Antibody substitutions against a DUF2188 protein

The target is a DUF2188 domain-containing protein from Rhodanobacteraceae: MSLVRIFILHPSQPGGHWHVSEQGRDGESYKDGLVAMHAACDRARALEEMGFDVQVRQEGADGTWQIIRE

The starting antibody Fv, with VH and VL each numbered sequentially: VH: DVQLVESGGGLVQPGGSRKLSCSASGFTFSLAIMHWVRQAPEKGLEWVAYILPLTNEKYYADTVKGRFTISRDDPKNTLFLQMTSLRSEDTAMYYCVRPPLFTKSDETDFWGQGTTLTVSS VL: DIVMTQATSSVPVTPGESVSISCRSSKSLLYESGYTFLYWFLQRPGQSPQLLIYRVSNRASGVPDRFSGSGSGTAFTLTISRLEAEDVGVYYCMQMSENRVTFGAGTKLELK

Predicted complex (target, then binder):
Amino acid sequence: MSLVRIFILHPSQPGGHWHVSEQGRDGESYKDGLVAMHAACDRARALEEMGFDVQVRQEGADGTWQIIRE
Amino acid sequence: DVQLVESGGGLVQPGGSRKLSCSASGFTFSLAIMHWVRQAPEKGLEWVAYILPLTNEKYYADTVKGRFTISRDDPKNTLFLQMTSLRSEDTAMYYCVRPPLFTKSDETDFWGQGTTLTVSS
Amino acid sequence: DIVMTQATSSVPVTPGESVSISCRSSKSLLYESGYTFLYWFLQRPGQSPQLLIYRVSNRASGVPDRFSGSGSGTAFTLTISRLEAEDVGVYYCMQMSENRVTFGAGTKLELK
């Protein structure tokens, strides 16, 4: 199965929205980072059950990326 | 094995200060969301605060905002709760909590055994 | 803050029966994504709480299939079929949204 990448994008402005993007496509938005992280990992779990390899990457406040699930 | 061990409770006078610690092991602490949850004697659960990984953004219940500070030391796998201006209603068992981590093999939460804070003159 | 209400504080129970516990939120917990971050916890006497159900209806690791969750929007139910003696304790619902986490007051199951 192909590798699917899920990105958790930090808000660009204070008080802005977090975004969860699958393969770089327009994703879902959340006001909560907590909720965004849970949503991304739950989507990853669903994809893994379908047989995909999945990476979840979280954007830090400084624009760097960290893999938090693979 | 995941392990969370809280410490730092005890007896404190009203208006006093106390710092709770939670030592974590068995998972990648630096990537985890961490919470403090408390329970007053013979009462229900009350969420106190959480801290996000990577960004260290912090959120608090209204009952503690301005008095409590959550923090983490990722190299030491330790979560903290700095408490000031303590009141009798802060008397509770304080739990360190890791929500379900986002690994393939781990779909449950972990709670420590708790540490008791008593605020009394 | 979103208020989580468990209207029933205590339920006397007998092993073997089916029991339902209700939880209501003061606002809809439904996201446009279809997700609802509503959780159920059990605290057995003398123990720390443990997660039973995440996102309304998904059982946590190791939770028996006699536990099931349902509901949507503002109204949620935990159902225990064929209740066992070890299922006694206090059940809490919990939500996360608006940068906050809120528990219900709890519903205690006690043996008759």

All structures and outcomes here come from computed predictions rather than measurements.

Variant 1. Is the combination of VH L31->I, L52->I and L54->I a gain or a loss for binding? Result: a predicted loss. In CDR-H1, VH I31 keeps target I68 but loses Q66. In CDR-H2, VH I52 trades target W18 for M37, while VH I54 keeps the same partners. Isoleucine branches closer to the backbone than leucine, which may alter the fit, but no single substitution can be blamed. The starting design remains the current lead.

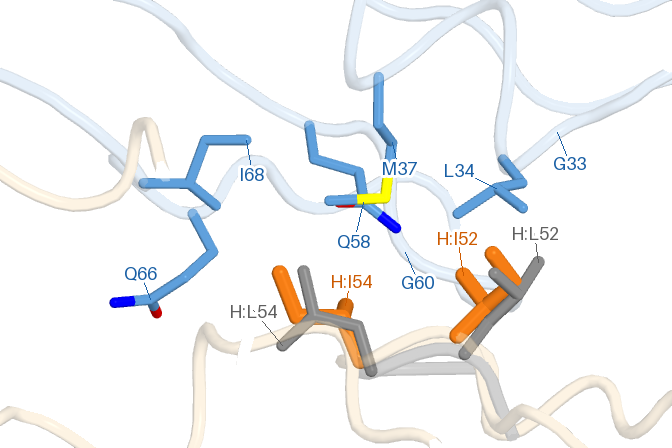
VH L52->I and L54->I near target L34, M37, Q58 and Q66, with old side chains gray, new ones orange and target residues blue. Dashes in these pictures mark polar contacts in a single prediction; the text counts only contacts that most of the models share.

Variant 2. Would swapping the current lead for the VL Y31->G variant improve binding? Result: no, a predicted setback. The CDR-L1 tyrosine rests against target Y30 and V35, whereas glycine makes no lasting contact. Removing the ring probably leaves that hydrophobic patch less well covered, and the tyrosine stays.

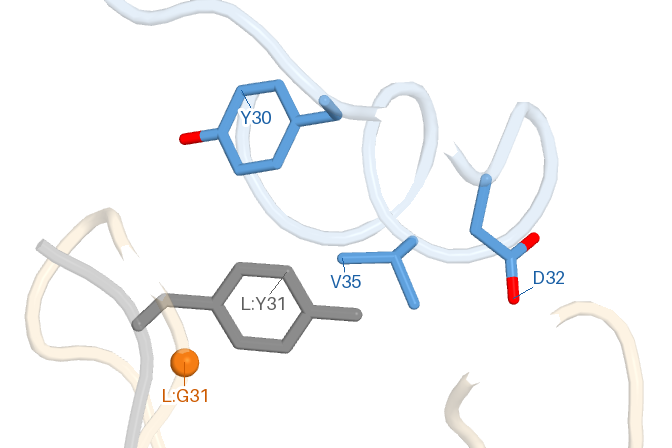
VL Y31->G beside target Y30, D32 and V35.

Variant 3. True or false: the VL Y39->N variant and the current lead bind about equally? Result: true, as modelled. This CDR-L1 tyrosine only grazes target H38, so there is apparently little to lose when the shorter asparagine falls out of reach. The substitution is not adopted.

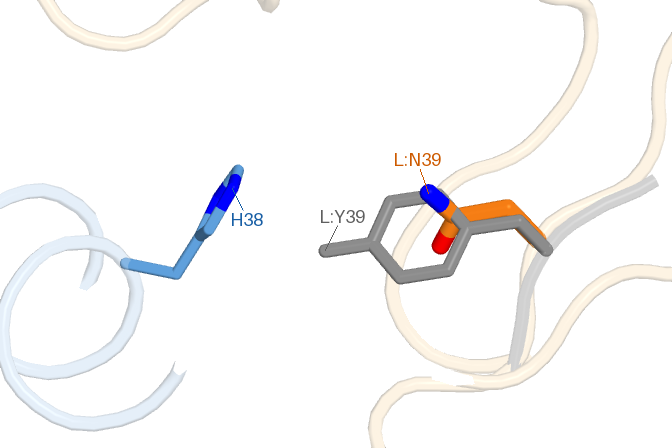
VL Y39->N near target H38.

Variant 4. Does pairing VL Y31->V with VL S97->V raise binding? Result: it doesn't; it lowers predicted binding. VL V31 still touches target V35 but no longer reaches Y30. VL position 97, in CDR-L3, stays at the fringe near target D32. Alongside the glycine result, this suggests that VL position 31 needs a larger side chain, though the second substitution may contribute. Both are dropped.

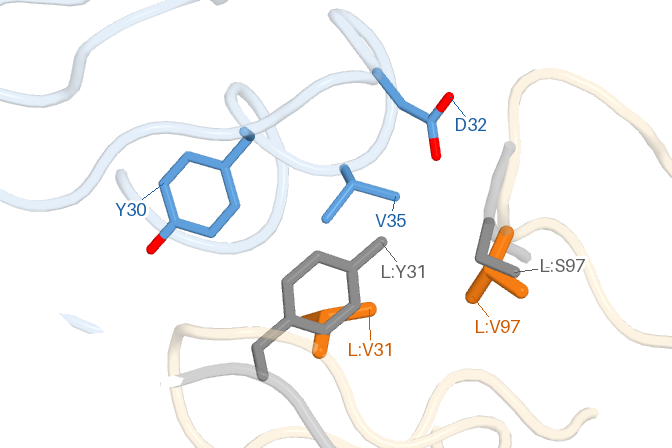
VL Y31->V and S97->V with target Y30, D32 and V35.

Variant 5. After VH E107->Y, how well does the antibody bind? Result: better than before, by prediction. The CDR-H3 glutamate forms a salt bridge with R45 on the target helix, and tyrosine gives that up while still lying against the arginine. VH F102 also gains contact with target I68. An exposed salt bridge can be worth little, so an uncharged ring may suit this spot better. This variant becomes the current lead.

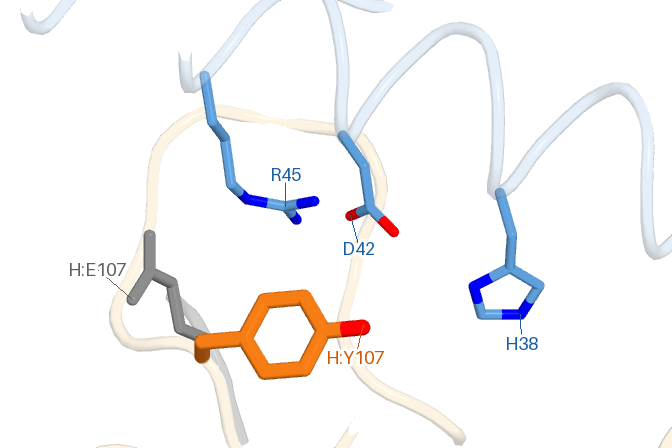
VH E107->Y beside target H38, D42 and R45.

Variant 6. How would binding shift if the antibody took on VL Y35->W? Result: it is expected to stay about level. The larger CDR-L1 ring moves its contacts along the target helix, from A39 to D42 and R43. That looks like an even trade, and the current lead keeps its tyrosine.

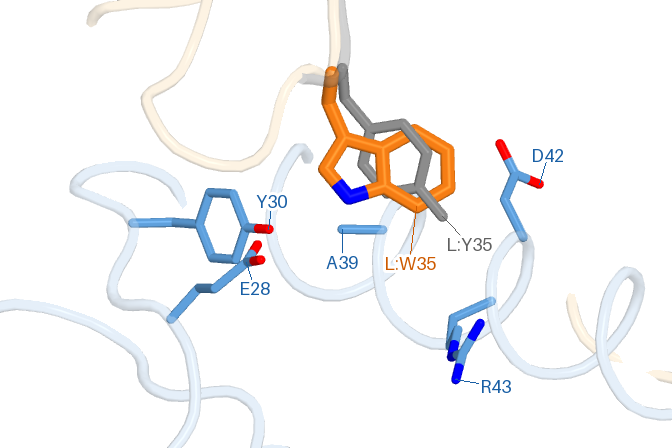
VL Y35->W with target A39, D42 and R43.

Variant 7. Would you call VL Y35->F with VL N99->E a gain or a loss? Result: a large loss in predicted binding. VL F35 retains target A39 and adds D42. In CDR-L3, VL N99 touches target D32 and hydrogen-bonds to it through the backbone, but glutamate holds no stable contact. Placing one acid near another may be the problem, although the missing tyrosine hydroxyl could also matter. Neither substitution is kept.

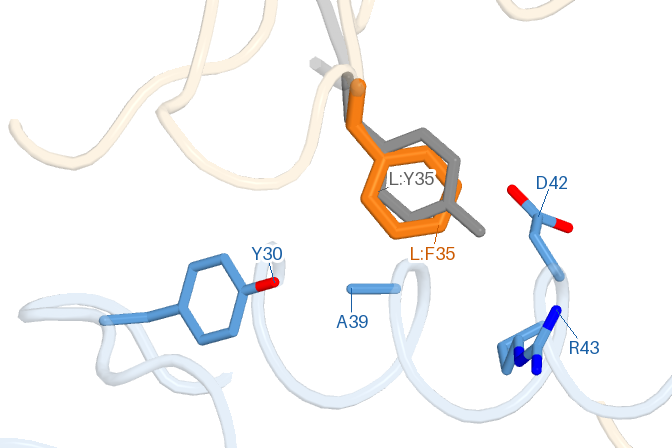
VL Y35->F with target Y30, A39, D42 and R43.

Variant 8. Would adding VH L31->I, VH P53->N and VL S33->A improve on the current lead? Result: yes, a predicted improvement. VH I31 reaches target I68 as well as Q66. In CDR-H2, VH P53 touches target M37 and bonds to Q58 through its backbone, whereas asparagine offers that glutamine a side-chain hydrogen bond. In CDR-L1, VL A33 sits against target Y30, where serine met E28. The new polar pairing plausibly helps, but its effect is not isolated. All three substitutions carry forward.

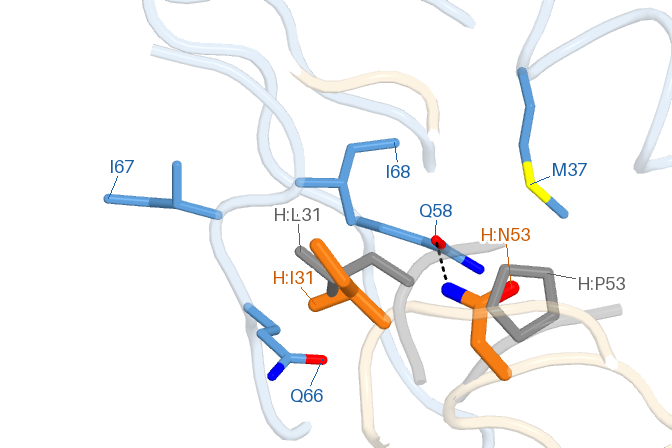
VH L31->I and P53->N near target M37, Q58, Q66 and I68.

Variant 9. True or false: a variant with VH E57->D and VL M96->Q binds about as well as the current lead? Result: false; it is predicted to bind better. In CDR-H2, glutamate only brushes target H10 and W18, while the shorter aspartate hydrogen-bonds to H10. In CDR-L3, glutamine keeps methionine's contact with target L34. Backbone hydrogen bonds also appear from VH N53 to target Q58 and from VH L54 to target A61. CDR-H2 may be better seated, though either substitution could be responsible. Both join the current lead.

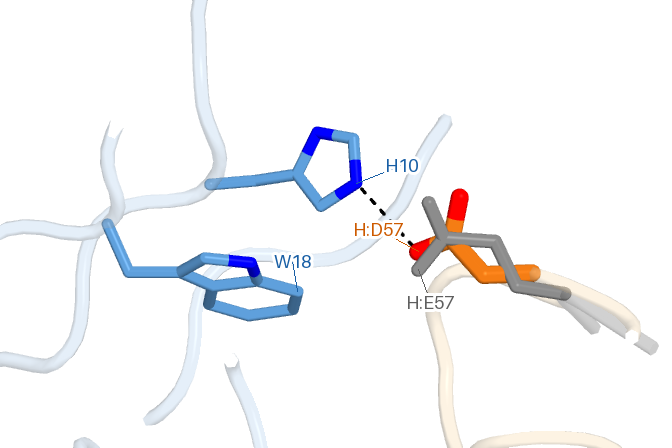
VH E57->D beside target H10 and W18.

Variant 10. Does VH Y107->F raise binding? Result: it doesn't; predicted binding is flat. Tyrosine by now only skims target H38 and R45, and phenylalanine skims R45 alone. The hydroxyl seems dispensable, suggesting that the earlier gain here comes from adding a ring or removing a charge. Tyrosine stays.

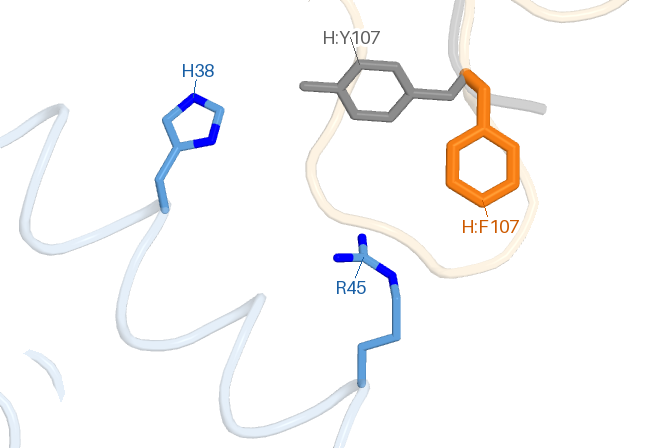
VH Y107->F near target H38 and R45.

Variant 11. After VL A33->I, F37->W and Q96->R, how well does the antibody bind? Result: less well than before, by prediction. VL I33 adds target V35, and VL R96 forms a salt bridge with target D32. However, VL W37 in CDR-L1 loses phenylalanine's contact with target L34, and VL Y35 leaves target A39. The three larger side chains may crowd the helix, and none is kept.

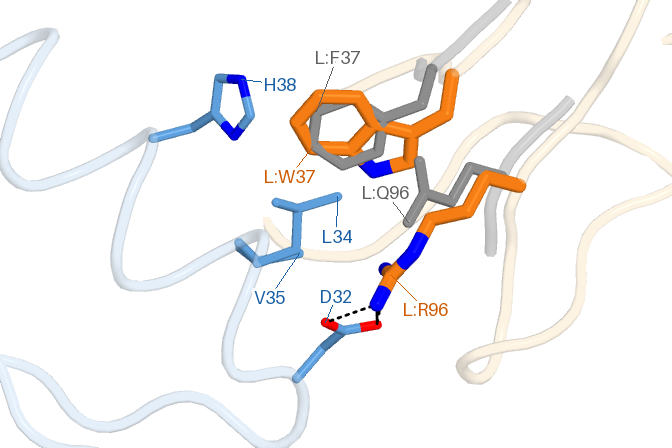
VL F37->W and Q96->R with target D32, L34, V35 and H38.

Variant 12. How would binding shift with VH T55->G? Result: it is expected to hold about steady. Glycine gives up this CDR-H2 threonine's contacts with target H10 and W18, and the loop loses backbone hydrogen bonds to target Q58 and A61. Meanwhile VH L54 meets target G60 and VH N56 meets target A61, which may compensate. The current lead is unchanged.

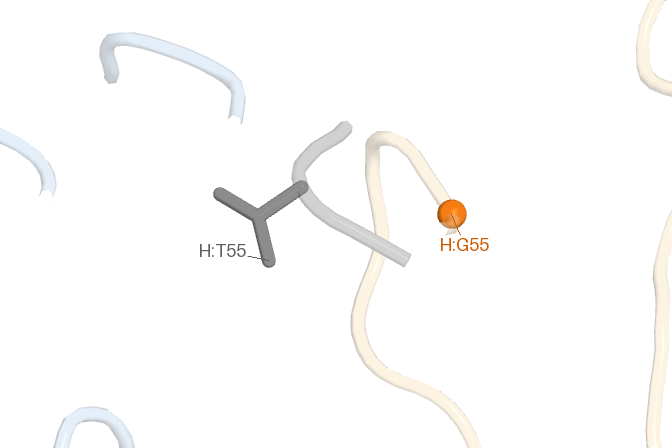
VH T55->G, with the old binder overlaid on the new pose and no target residue near enough to draw.

Variant 13. Is VH L54->K a gain or a loss for binding? Result: neither; the prediction is a wash. Leucine lies against target Q58 and Q66, with a backbone bond to A61. Lysine keeps target Q66, adds G60 and W65, and hydrogen-bonds to T64. Its long carbon chain may stand in for leucine's, and it is not adopted.

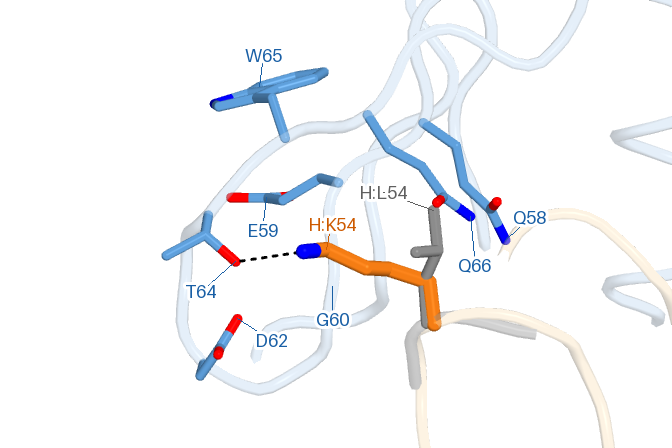
VH L54->K among target Q58, G60, T64, W65 and Q66.

Variant 14. Would switching to VH I33->P, VH L54->F and VL F37->I improve binding? Result: no, a large predicted setback. VH P33 in CDR-H1 sits more firmly against target L34 and M37. VH F54 spreads across the target strands but loses the backbone bond to A61. VL I37 keeps target V35 while losing L34 and H38, and VH F102 comes away from target M37 and C41. These losses on the helix may outweigh the added contacts, though the causes cannot be separated. All three substitutions are dropped.

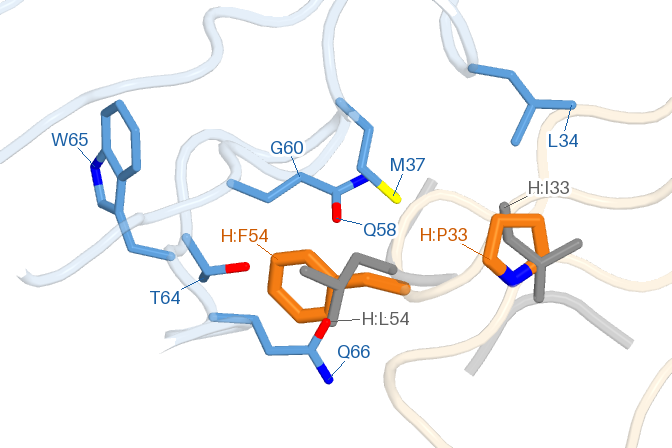
VH L54->F and I33->P with target L34, M37, Q58, W65 and Q66.

Variant 15. True or false: a variant with VL E32->S and F37->Y roughly matches the current lead? Result: false; it is predicted to bind far worse. In CDR-L1, VL E32 nestles against target Y30, K31 and V35 and hydrogen-bonds to the backbone of target K31 and D32. Serine merely grazes target E28. VL Y37 gains hydrogen bonds to target D42 and the A39 backbone but loses L34. Losing the glutamate's hold is a plausible cause, though tyrosine may share the blame. Neither is kept.

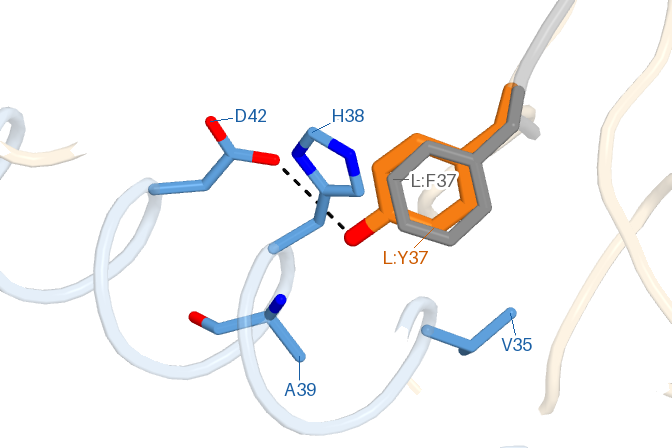
VL F37->Y near target V35, H38, A39 and D42, with the old binder overlaid on the new pose.

Variant 16. Do VL Y39->V and R55->S raise binding? Result: they don't; predicted binding falls sharply. In CDR-L2, VL R55 forms a salt bridge with target D42 and a hydrogen bond to H38, while serine manages only a hydrogen bond to D42. VL V39 loses a faint contact with target H38. Since asparagine is tolerated at VL position 39 in variant 3, the missing arginine is the likelier cause. The current lead stands.

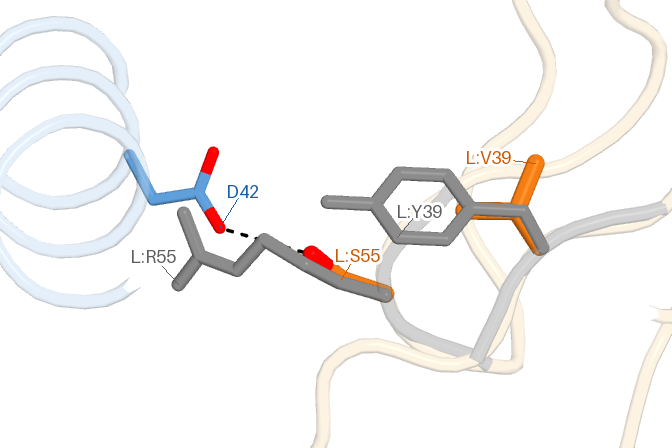
VL R55->S and Y39->V near target D42, with the old binder overlaid on the new pose.

Variant 17. After VL R55->K, how well does the antibody bind? Result: about as well as before, by prediction. Lysine preserves both the salt bridge to target D42 and the hydrogen bond to H38, suggesting that either positive side chain can serve. It also avoids arginine's close approach to the like-charged target R45, without evident benefit. Arginine stays.

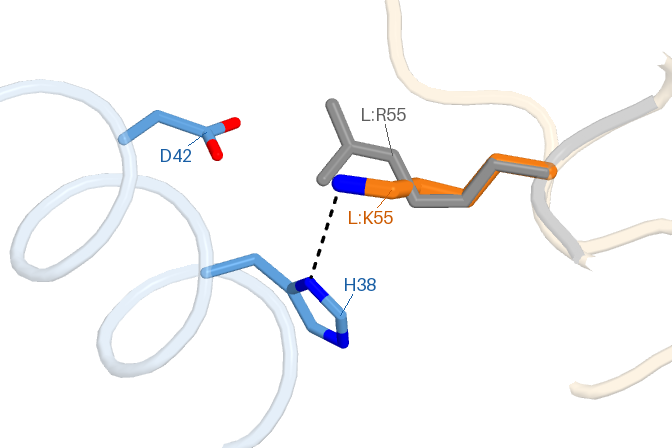
VL R55->K beside target H38 and D42.

The best design overall is variant 9, which carries VH L31->I, P53->N, E57->D and E107->Y with VL S33->A and M96->Q. It is predicted to bind far better than the start, and its interface is modelled with confidence.

Its sequence: VH: DVQLVESGGGLVQPGGSRKLSCSASGFTFSIAIMHWVRQAPEKGLEWVAYILNLTNDKYYADTVKGRFTISRDDPKNTLFLQMTSLRSEDTAMYYCVRPPLFTKSDYTDFWGQGTTLTVSS VL: DIVMTQATSSVPVTPGESVSISCRSSKSLLYEAGYTFLYWFLQRPGQSPQLLIYRVSNRASGVPDRFSGSGSGTAFTLTISRLEAEDVGVYYCMQQSENRVTFGAGTKLELK

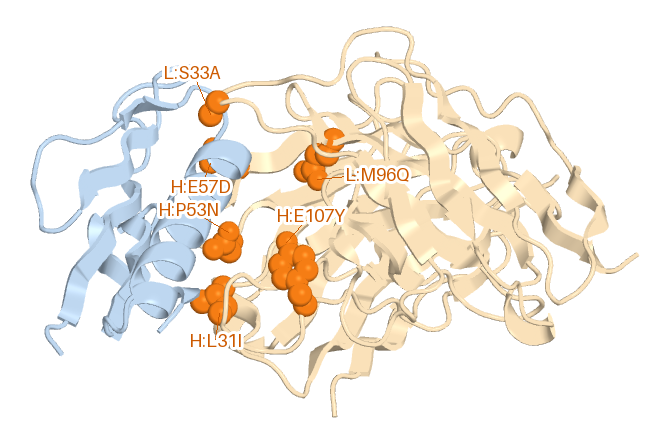
The whole final complex, with the target pale blue, the binder pale orange and side chains that differ from the start as orange spheres.

So what does this target want? Along its helix, the predictions favor aromatic cover: VH F102 over target M37, H38 and C41, VL F37 over target L34, V35 and H38, and VL Y35 beside target A39 and D42. They also favor arginine or lysine at VL 55, facing target D42, and an uncharged ring over glutamate at VH 107. Around target Y30 to D32, they favor a large ring at VL 31 and a glutamate at VL 32 that reaches the target backbone.

On the strands and nearby loops, the favored design mixes hydrophobic contact from VH I31 to target I68 with polar pairs: VH N53 with target Q58, VH D57 with target H10, and the CDR-H3 backbone with target R69. VH 54, VH 55 and VL 39 each tolerate the single substitution tried there.

The predictions argue against shrinking VL Y31. With less certainty, because these substitutions come in groups, they also discourage serine at VL 32 or 55, glutamate at VL 99 and replacing VL F37. Extra bulk or a new salt bridge is no guarantee of better predicted binding, especially when existing contacts with the helix are lost.